# Mutating a nanobody against a C39 peptidase domain

The starting design is a nanobody modelled against a peptidase C39 domain-containing protein from Chloroflexota. It sits on the target using both its CDR loops and part of its framework.

Target sequence, possibly a single domain of the protein: MKLSVTHFRQQQPYTCLVTCVRMILAYAGQDHTEDELSNAFNTIPMWGTQPEAVISGLETLGYHGLWFENAGLERLFDLLNHGWPVIVFLRAADLPHGHTGIHAIVIIGIEGNDILYLDPTVEKELHLDIPLFLVAWANLGNQGMVAWI

Starting nanobody: QVQLQESGGGLVQTGGSLRLSCKASGRFFRLSEMAWSRQAPGKQREFVASISRSGDTTYYSGSVKGRFTVSRDNAKETVYLQMNDLKPEDSAVYYCAANYRDDYDDTGFGKVYWGRGTQVTVSS

Numbering is sequential along each chain and follows no antibody scheme. The binder's E33 and A35 in CDR1, with A97, N99 and V112 in CDR3, gather around the target's W47. Framework residues meet the target's N39, A40, I44 and P45, while F109 in CDR3 rests against the target's P51, F89 and I102.

All structures and effects here are computed predictions, judged at the interface, rather than measurements. Each trial mutates the best design so far, called the parent.

## 1. E33W

The binder's E33 lies against the target's W47 and hydrogen-bonds to it. What does a tryptophan do in its place?

E33W is predicted to diminish binding greatly, so E33 stays. No reliable bound arrangement emerges. The bulky ring probably crowds W47 while removing its hydrogen-bond partner.

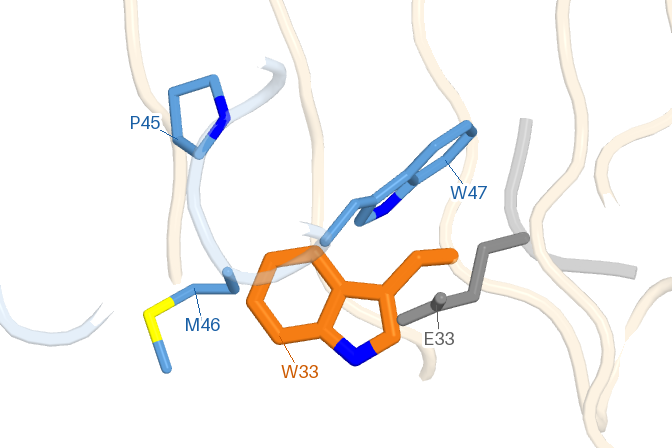
E33W, with the old side chain in gray, the new one in orange and the target's P45, M46 and W47 in blue. Only one of the repeated predictions is pictured each time, with dashes for its possible hydrogen bonds; some don't hold up in repeat predictions, and the text doesn't count them.

## 2. V112S

In CDR3, V112 contacts the target's W47 and Q50. How does a small, polar serine fare here?

The mutation is predicted to diminish binding and is set aside. S112 only grazes those residues, and the binder's Q44 loses contact with the target's A40. Serine likely offers too little surface to fill the space.

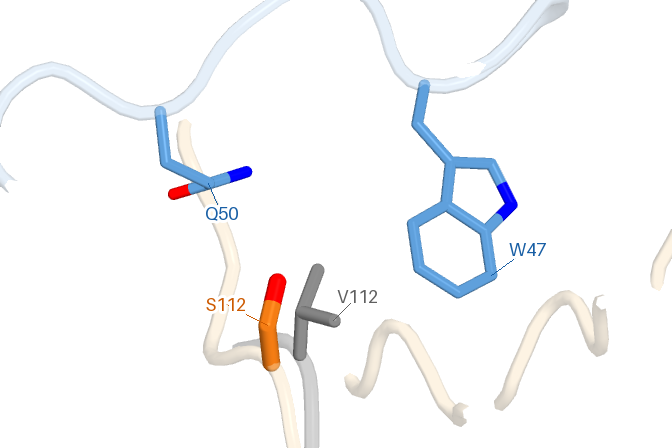
V112S beside the target's W47 and Q50.

## 3. N99V

The binder's N99 rests on the target's W47. What happens when its amide gives way to a nonpolar valine?

N99V is predicted to diminish binding sharply, leaving the parent in place. The complex cannot be modelled with confidence. Valine branches close to the backbone and has no polar group, and either feature may suit this position poorly.

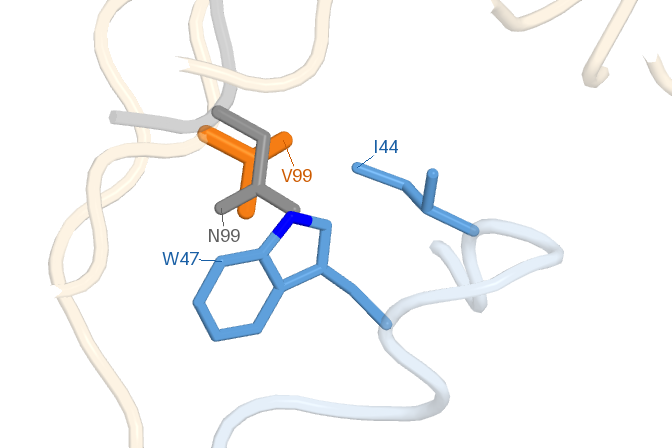
N99V with the target's I44 and W47.

## 4. N99D

Aspartate has nearly the shape of the binder's N99, which touches the target's W47, but carries a negative charge. How does it compare?

N99D is predicted to diminish binding greatly and is dropped. Again, no trustworthy pose results. Since the shape hardly changes, the likely cost is partly burying a charge, perhaps near the binder's own acidic E33.

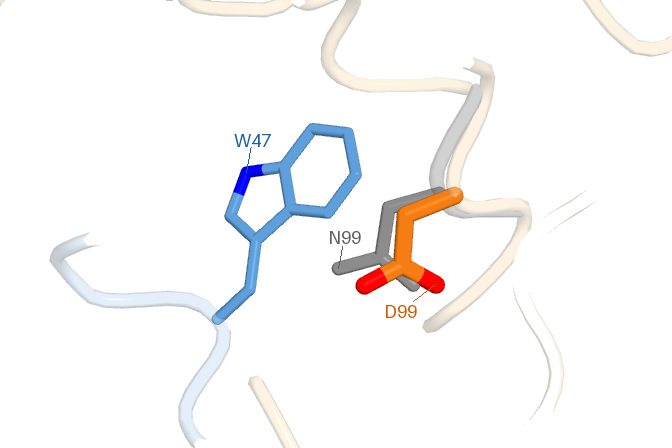
N99D, laid onto the parent's pose, near the target's W47.

## 5. Y59F

In CDR2, Y59 leans on the target's M46. What follows from removing its hydroxyl?

Predicted binding is essentially unchanged, and the parent keeps Y59. F59 still lies against M46, which suggests that the ring supplies the useful contact and the hydroxyl adds little.

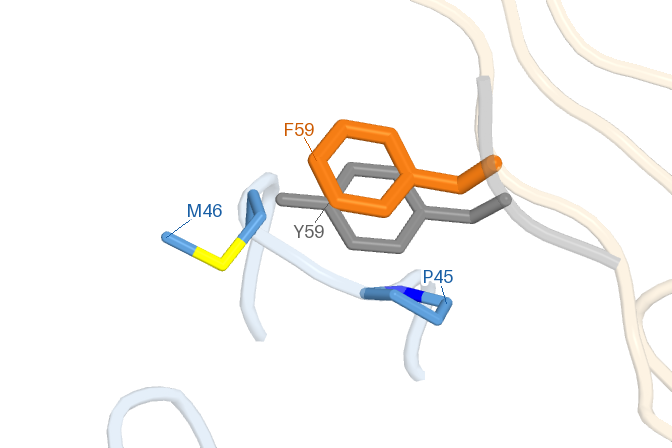
Y59F next to the target's P45 and M46.

## 6. N99H

What does histidine do in place of the binder's N99, against the target's W47?

N99H is predicted to boost binding, and this variant becomes the parent. H99 keeps the W47 contact, and the backbone of the binder's F109 gains a hydrogen bond to the target's Q50. Histidine is polar and can stay neutral, a combination that valine and aspartate lack, and its flat ring may fit tryptophan better than an amide does.

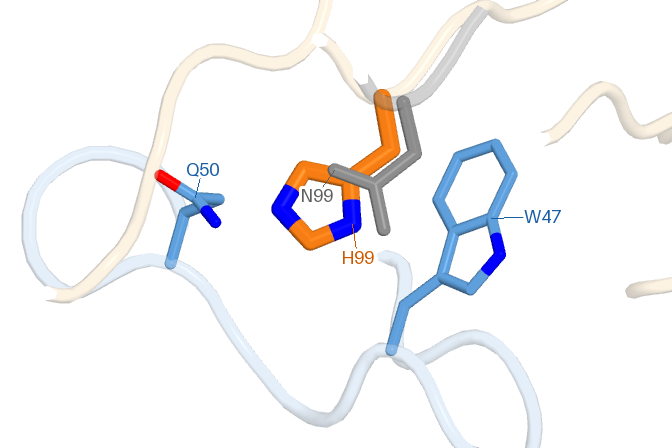
N99H with the target's W47 and Q50.

## 7. Y100R

Y100 in CDR3 makes no consistent contact with the target. What comes of exchanging it for arginine?

Y100R is predicted to boost binding and joins N99H in the parent. R100 has no lasting target contact either, but the interface shifts elsewhere. The binder's S37 gains a hydrogen bond to the target's N42, and the binder's Q44 now touches the target's S56 and hydrogen-bonds to the backbone of its A53. Meanwhile, the binder's F109 loses its bond to the target's Q50, and the binder's W114 leaves the target's I44. The effect seems indirect, perhaps working through loop shape or overall charge.

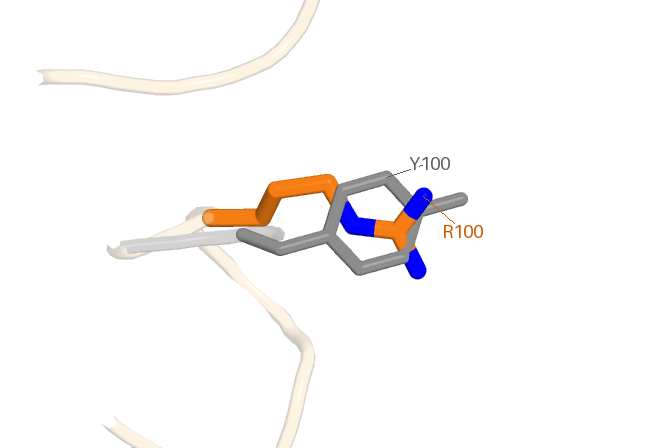
Y100R, with the old binder laid onto the new pose and no target residue close enough to be drawn.

## 8. V112F

The binder's V112 sits against the target's W47 and Q50. How does the larger phenylalanine fare there?

This mutation is predicted to boost binding, making the parent N99H/Y100R/V112F. F112 retains valine's partners and also reaches the target's I44. Its ring probably covers hydrophobic surface that valine and serine are too short to span.

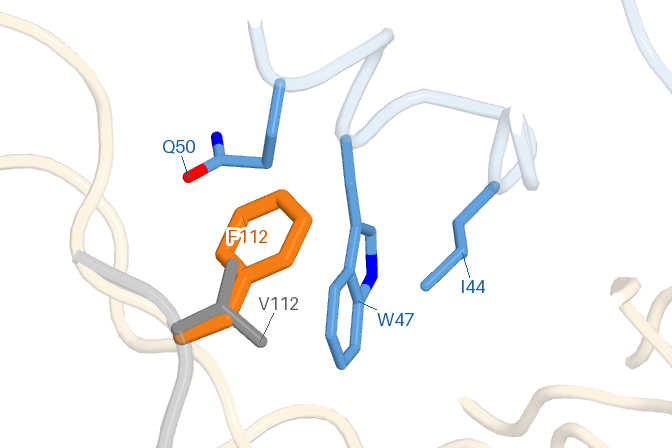
V112F among the target's I44, W47 and Q50.

## 9. F112M

The parent's F112 touches the target's I44, W47 and Q50. What happens with methionine, a flexible hydrophobic chain?

F112M is predicted to diminish binding steeply, so phenylalanine stays. M112 meets W47 and Q50 but misses I44. Hydrophobicity alone appears insufficient, and the breadth and rigidity of the ring may matter.

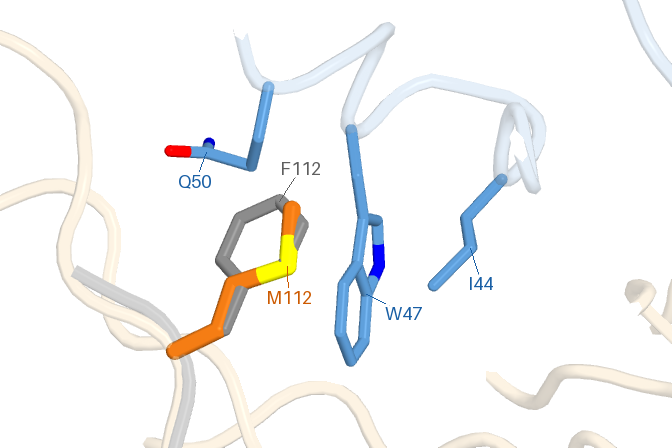
F112M with the target's I44, W47 and Q50.

## 10. A98P

A98 in CDR3 only brushes the target's W47. What is the effect of a proline here?

A98P is predicted to diminish binding greatly and is discarded. The variant has no dependable placement on the target. Proline restricts the backbone and removes its amide hydrogen, which could disturb the stretch that presents the binder's A97 and H99 to W47.

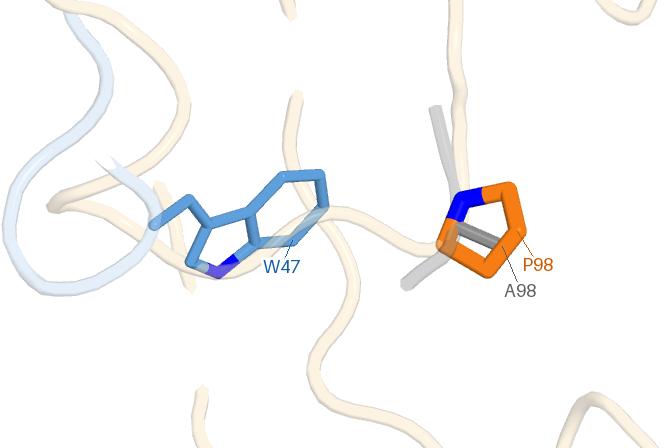
A98P, laid onto the parent's pose, beside the target's W47.

## 11. F112Q

How does a polar glutamine compare with the binder's F112, which spans the target's I44, W47 and Q50?

The exchange is predicted to diminish binding, and F112 remains. Q112 contacts W47 and Q50 without reaching I44, again suggesting that the ring's coverage matters. The contacts do not explain why glutamine costs less than methionine.

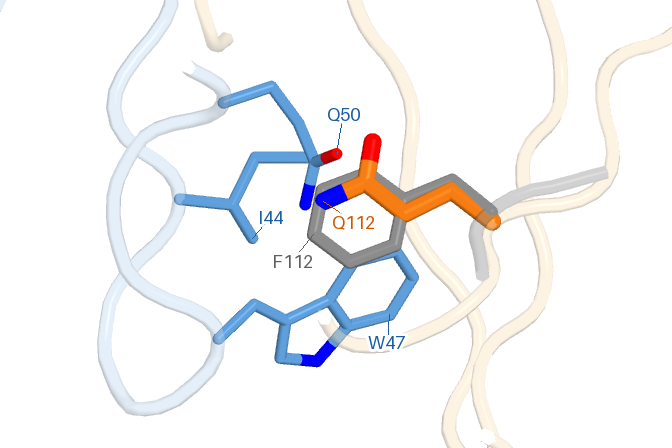
F112Q near the target's I44, W47 and Q50.

## 12. Y59K

In the current parent, Y59 lies against the target's P45 and M46. What does lysine do at this spot?

Y59K is predicted to diminish binding severely and is not kept. K59 makes only glancing contact with P45, and the hydrogen bond from the binder's S37 to the target's N42 disappears. A thin, charged chain probably cannot cover this nonpolar patch as tyrosine or phenylalanine can.

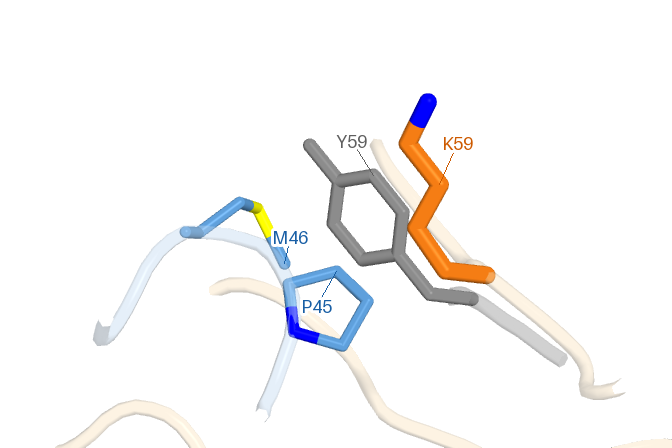
Y59K beside the target's P45 and M46.

## 13. G108D

G108 in CDR3 lightly touches the target's I102 and L140. What happens when it acquires an acidic side chain?

G108D is predicted to diminish binding, so glycine is retained. D108 skims only I102, and the binder's T107 loses both its contact with the target's W67 and its backbone hydrogen bond to the target's Q143. The loop may need glycine's flexibility, or the charge may sit poorly among nonpolar neighbors.

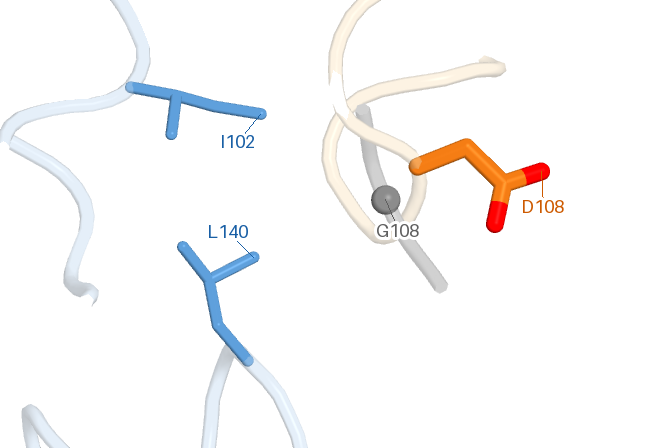
G108D with the target's I102 and L140.

## 14. H99D

The binder's H99 lies on the target's W47. How does aspartate behave here in the current parent?

H99D is predicted to diminish binding greatly, and histidine stays. D99 still rests against W47, so the contacts alone do not account for the result. As in trial 4, a poorly accommodated negative charge is a plausible cause.

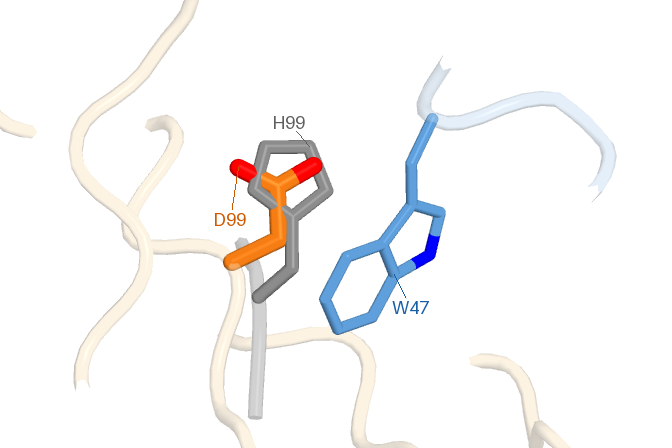
H99D next to the target's W47.

## 15. A97D

The binder's A97 also sits against the target's W47. What results from turning it into aspartate?

This change is predicted to diminish binding sharply and is left behind. No convincing complex is modelled. Aspartate adds both bulk and charge to what is probably a tight space, sheltered from water.

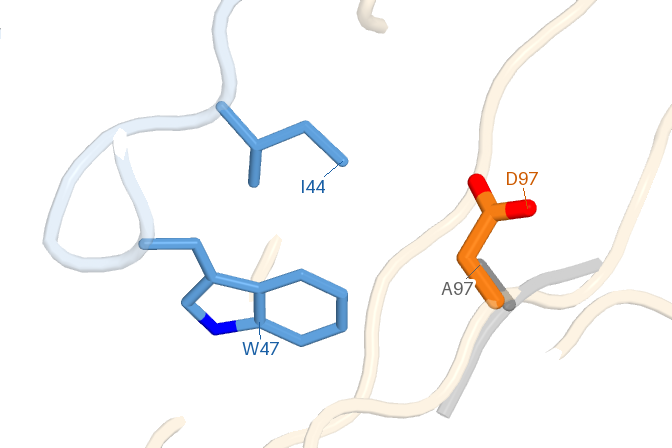
A97D near the target's I44 and W47.

## 16. T107N

T107 in CDR3 touches the target's W67 and hydrogen-bonds through its backbone to the target's Q143. How does asparagine compare?

T107N is predicted to leave binding about the same, and the parent stands. N107 preserves these interactions and also lies against Q143, with no evident benefit. A backbone bond can plausibly survive a change of side chain.

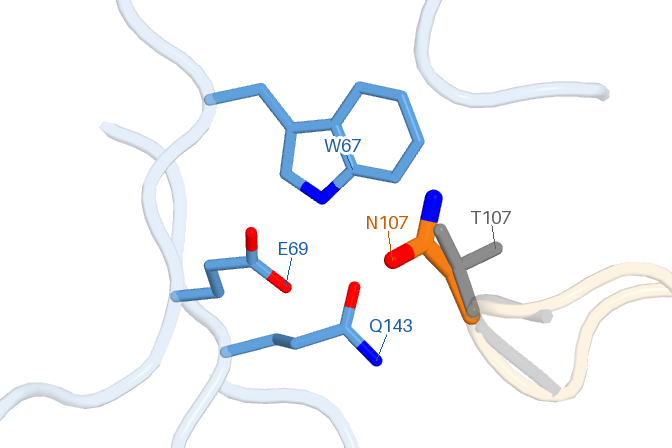
T107N with the target's W67, E69 and Q143.

## 17. A98W

The binder's A98 has only a faint contact with the target's W47. What does the much larger tryptophan do there?

A98W is predicted to diminish binding greatly, so alanine remains. W98 still hardly reaches W47, and the contacts offer no explanation. Like proline, it may upset the binder's own structure at the base of CDR3.

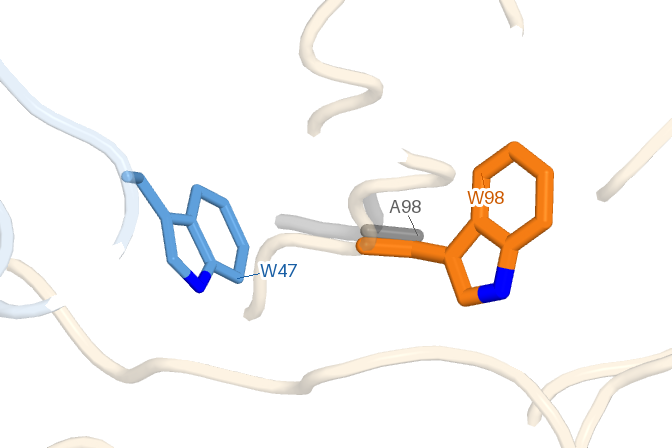
A98W beside the target's W47.

## 18. T107S

The binder's T107 contacts the target's W67, with its backbone bonded to the target's Q143. What happens when serine removes its methyl group?

Predicted binding holds roughly level, and T107 is kept. S107 makes the same interactions, so the methyl group seems dispensable.

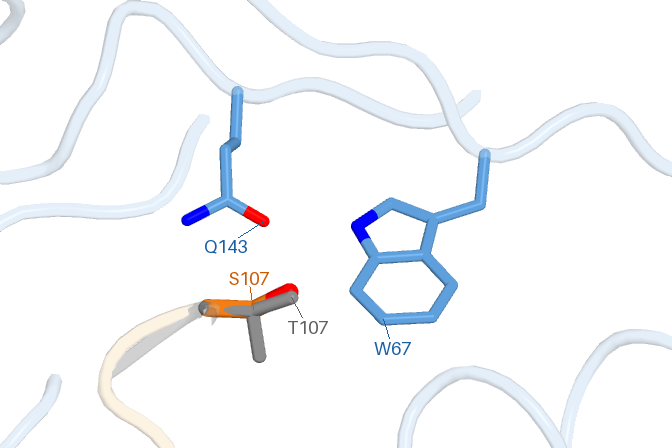
T107S with the target's W67 and Q143.

## The final design and what the predictions favor

The best design overall is N99H/Y100R/V112F. Together, these mutations are predicted to boost binding greatly over the start, and the interface is modelled with confidence.

Final nanobody: QVQLQESGGGLVQTGGSLRLSCKASGRFFRLSEMAWSRQAPGKQREFVASISRSGDTTYYSGSVKGRFTVSRDNAKETVYLQMNDLKPEDSAVYYCAAHRRDDYDDTGFGKFYWGRGTQVTVSS

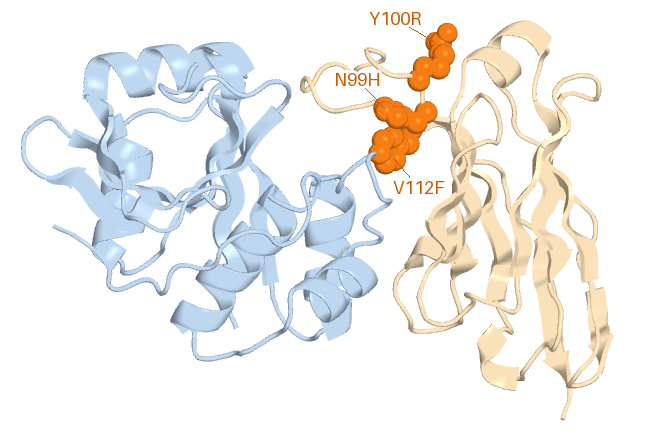
The whole final complex, with the target in pale blue, the binder in pale orange and the N99H/Y100R/V112F side chains as orange spheres.

The predictions favor a binder that fits closely around the target's W47. On the binder, that means a hydrogen-bonding glutamate at 33, small alanines at 97 and 98, histidine's polar ring at 99, and a phenylalanine at 112 that extends to the target's I44. They also favor an aromatic ring at binder position 59, against the target's P45 and M46.

Further along CDR3, position 107 accepts threonine, serine or asparagine, while glycine is preferred to aspartate at 108. The binder's F109 covers the target's hydrophobic P51, W67, F89 and I102, and the binder's S37, Q44, F47 and G110 add hydrogen bonds, though no trial tests these positions. Arginine at binder position 100 is favored despite making no steady contact.

The changes to avoid in the binder, according to the predictions, are negative charge at 97, 99 or 108, tryptophan at 33 or 98, proline at 98, valine at 99, lysine at 59, and small or flexible substitutes for the ring at 112.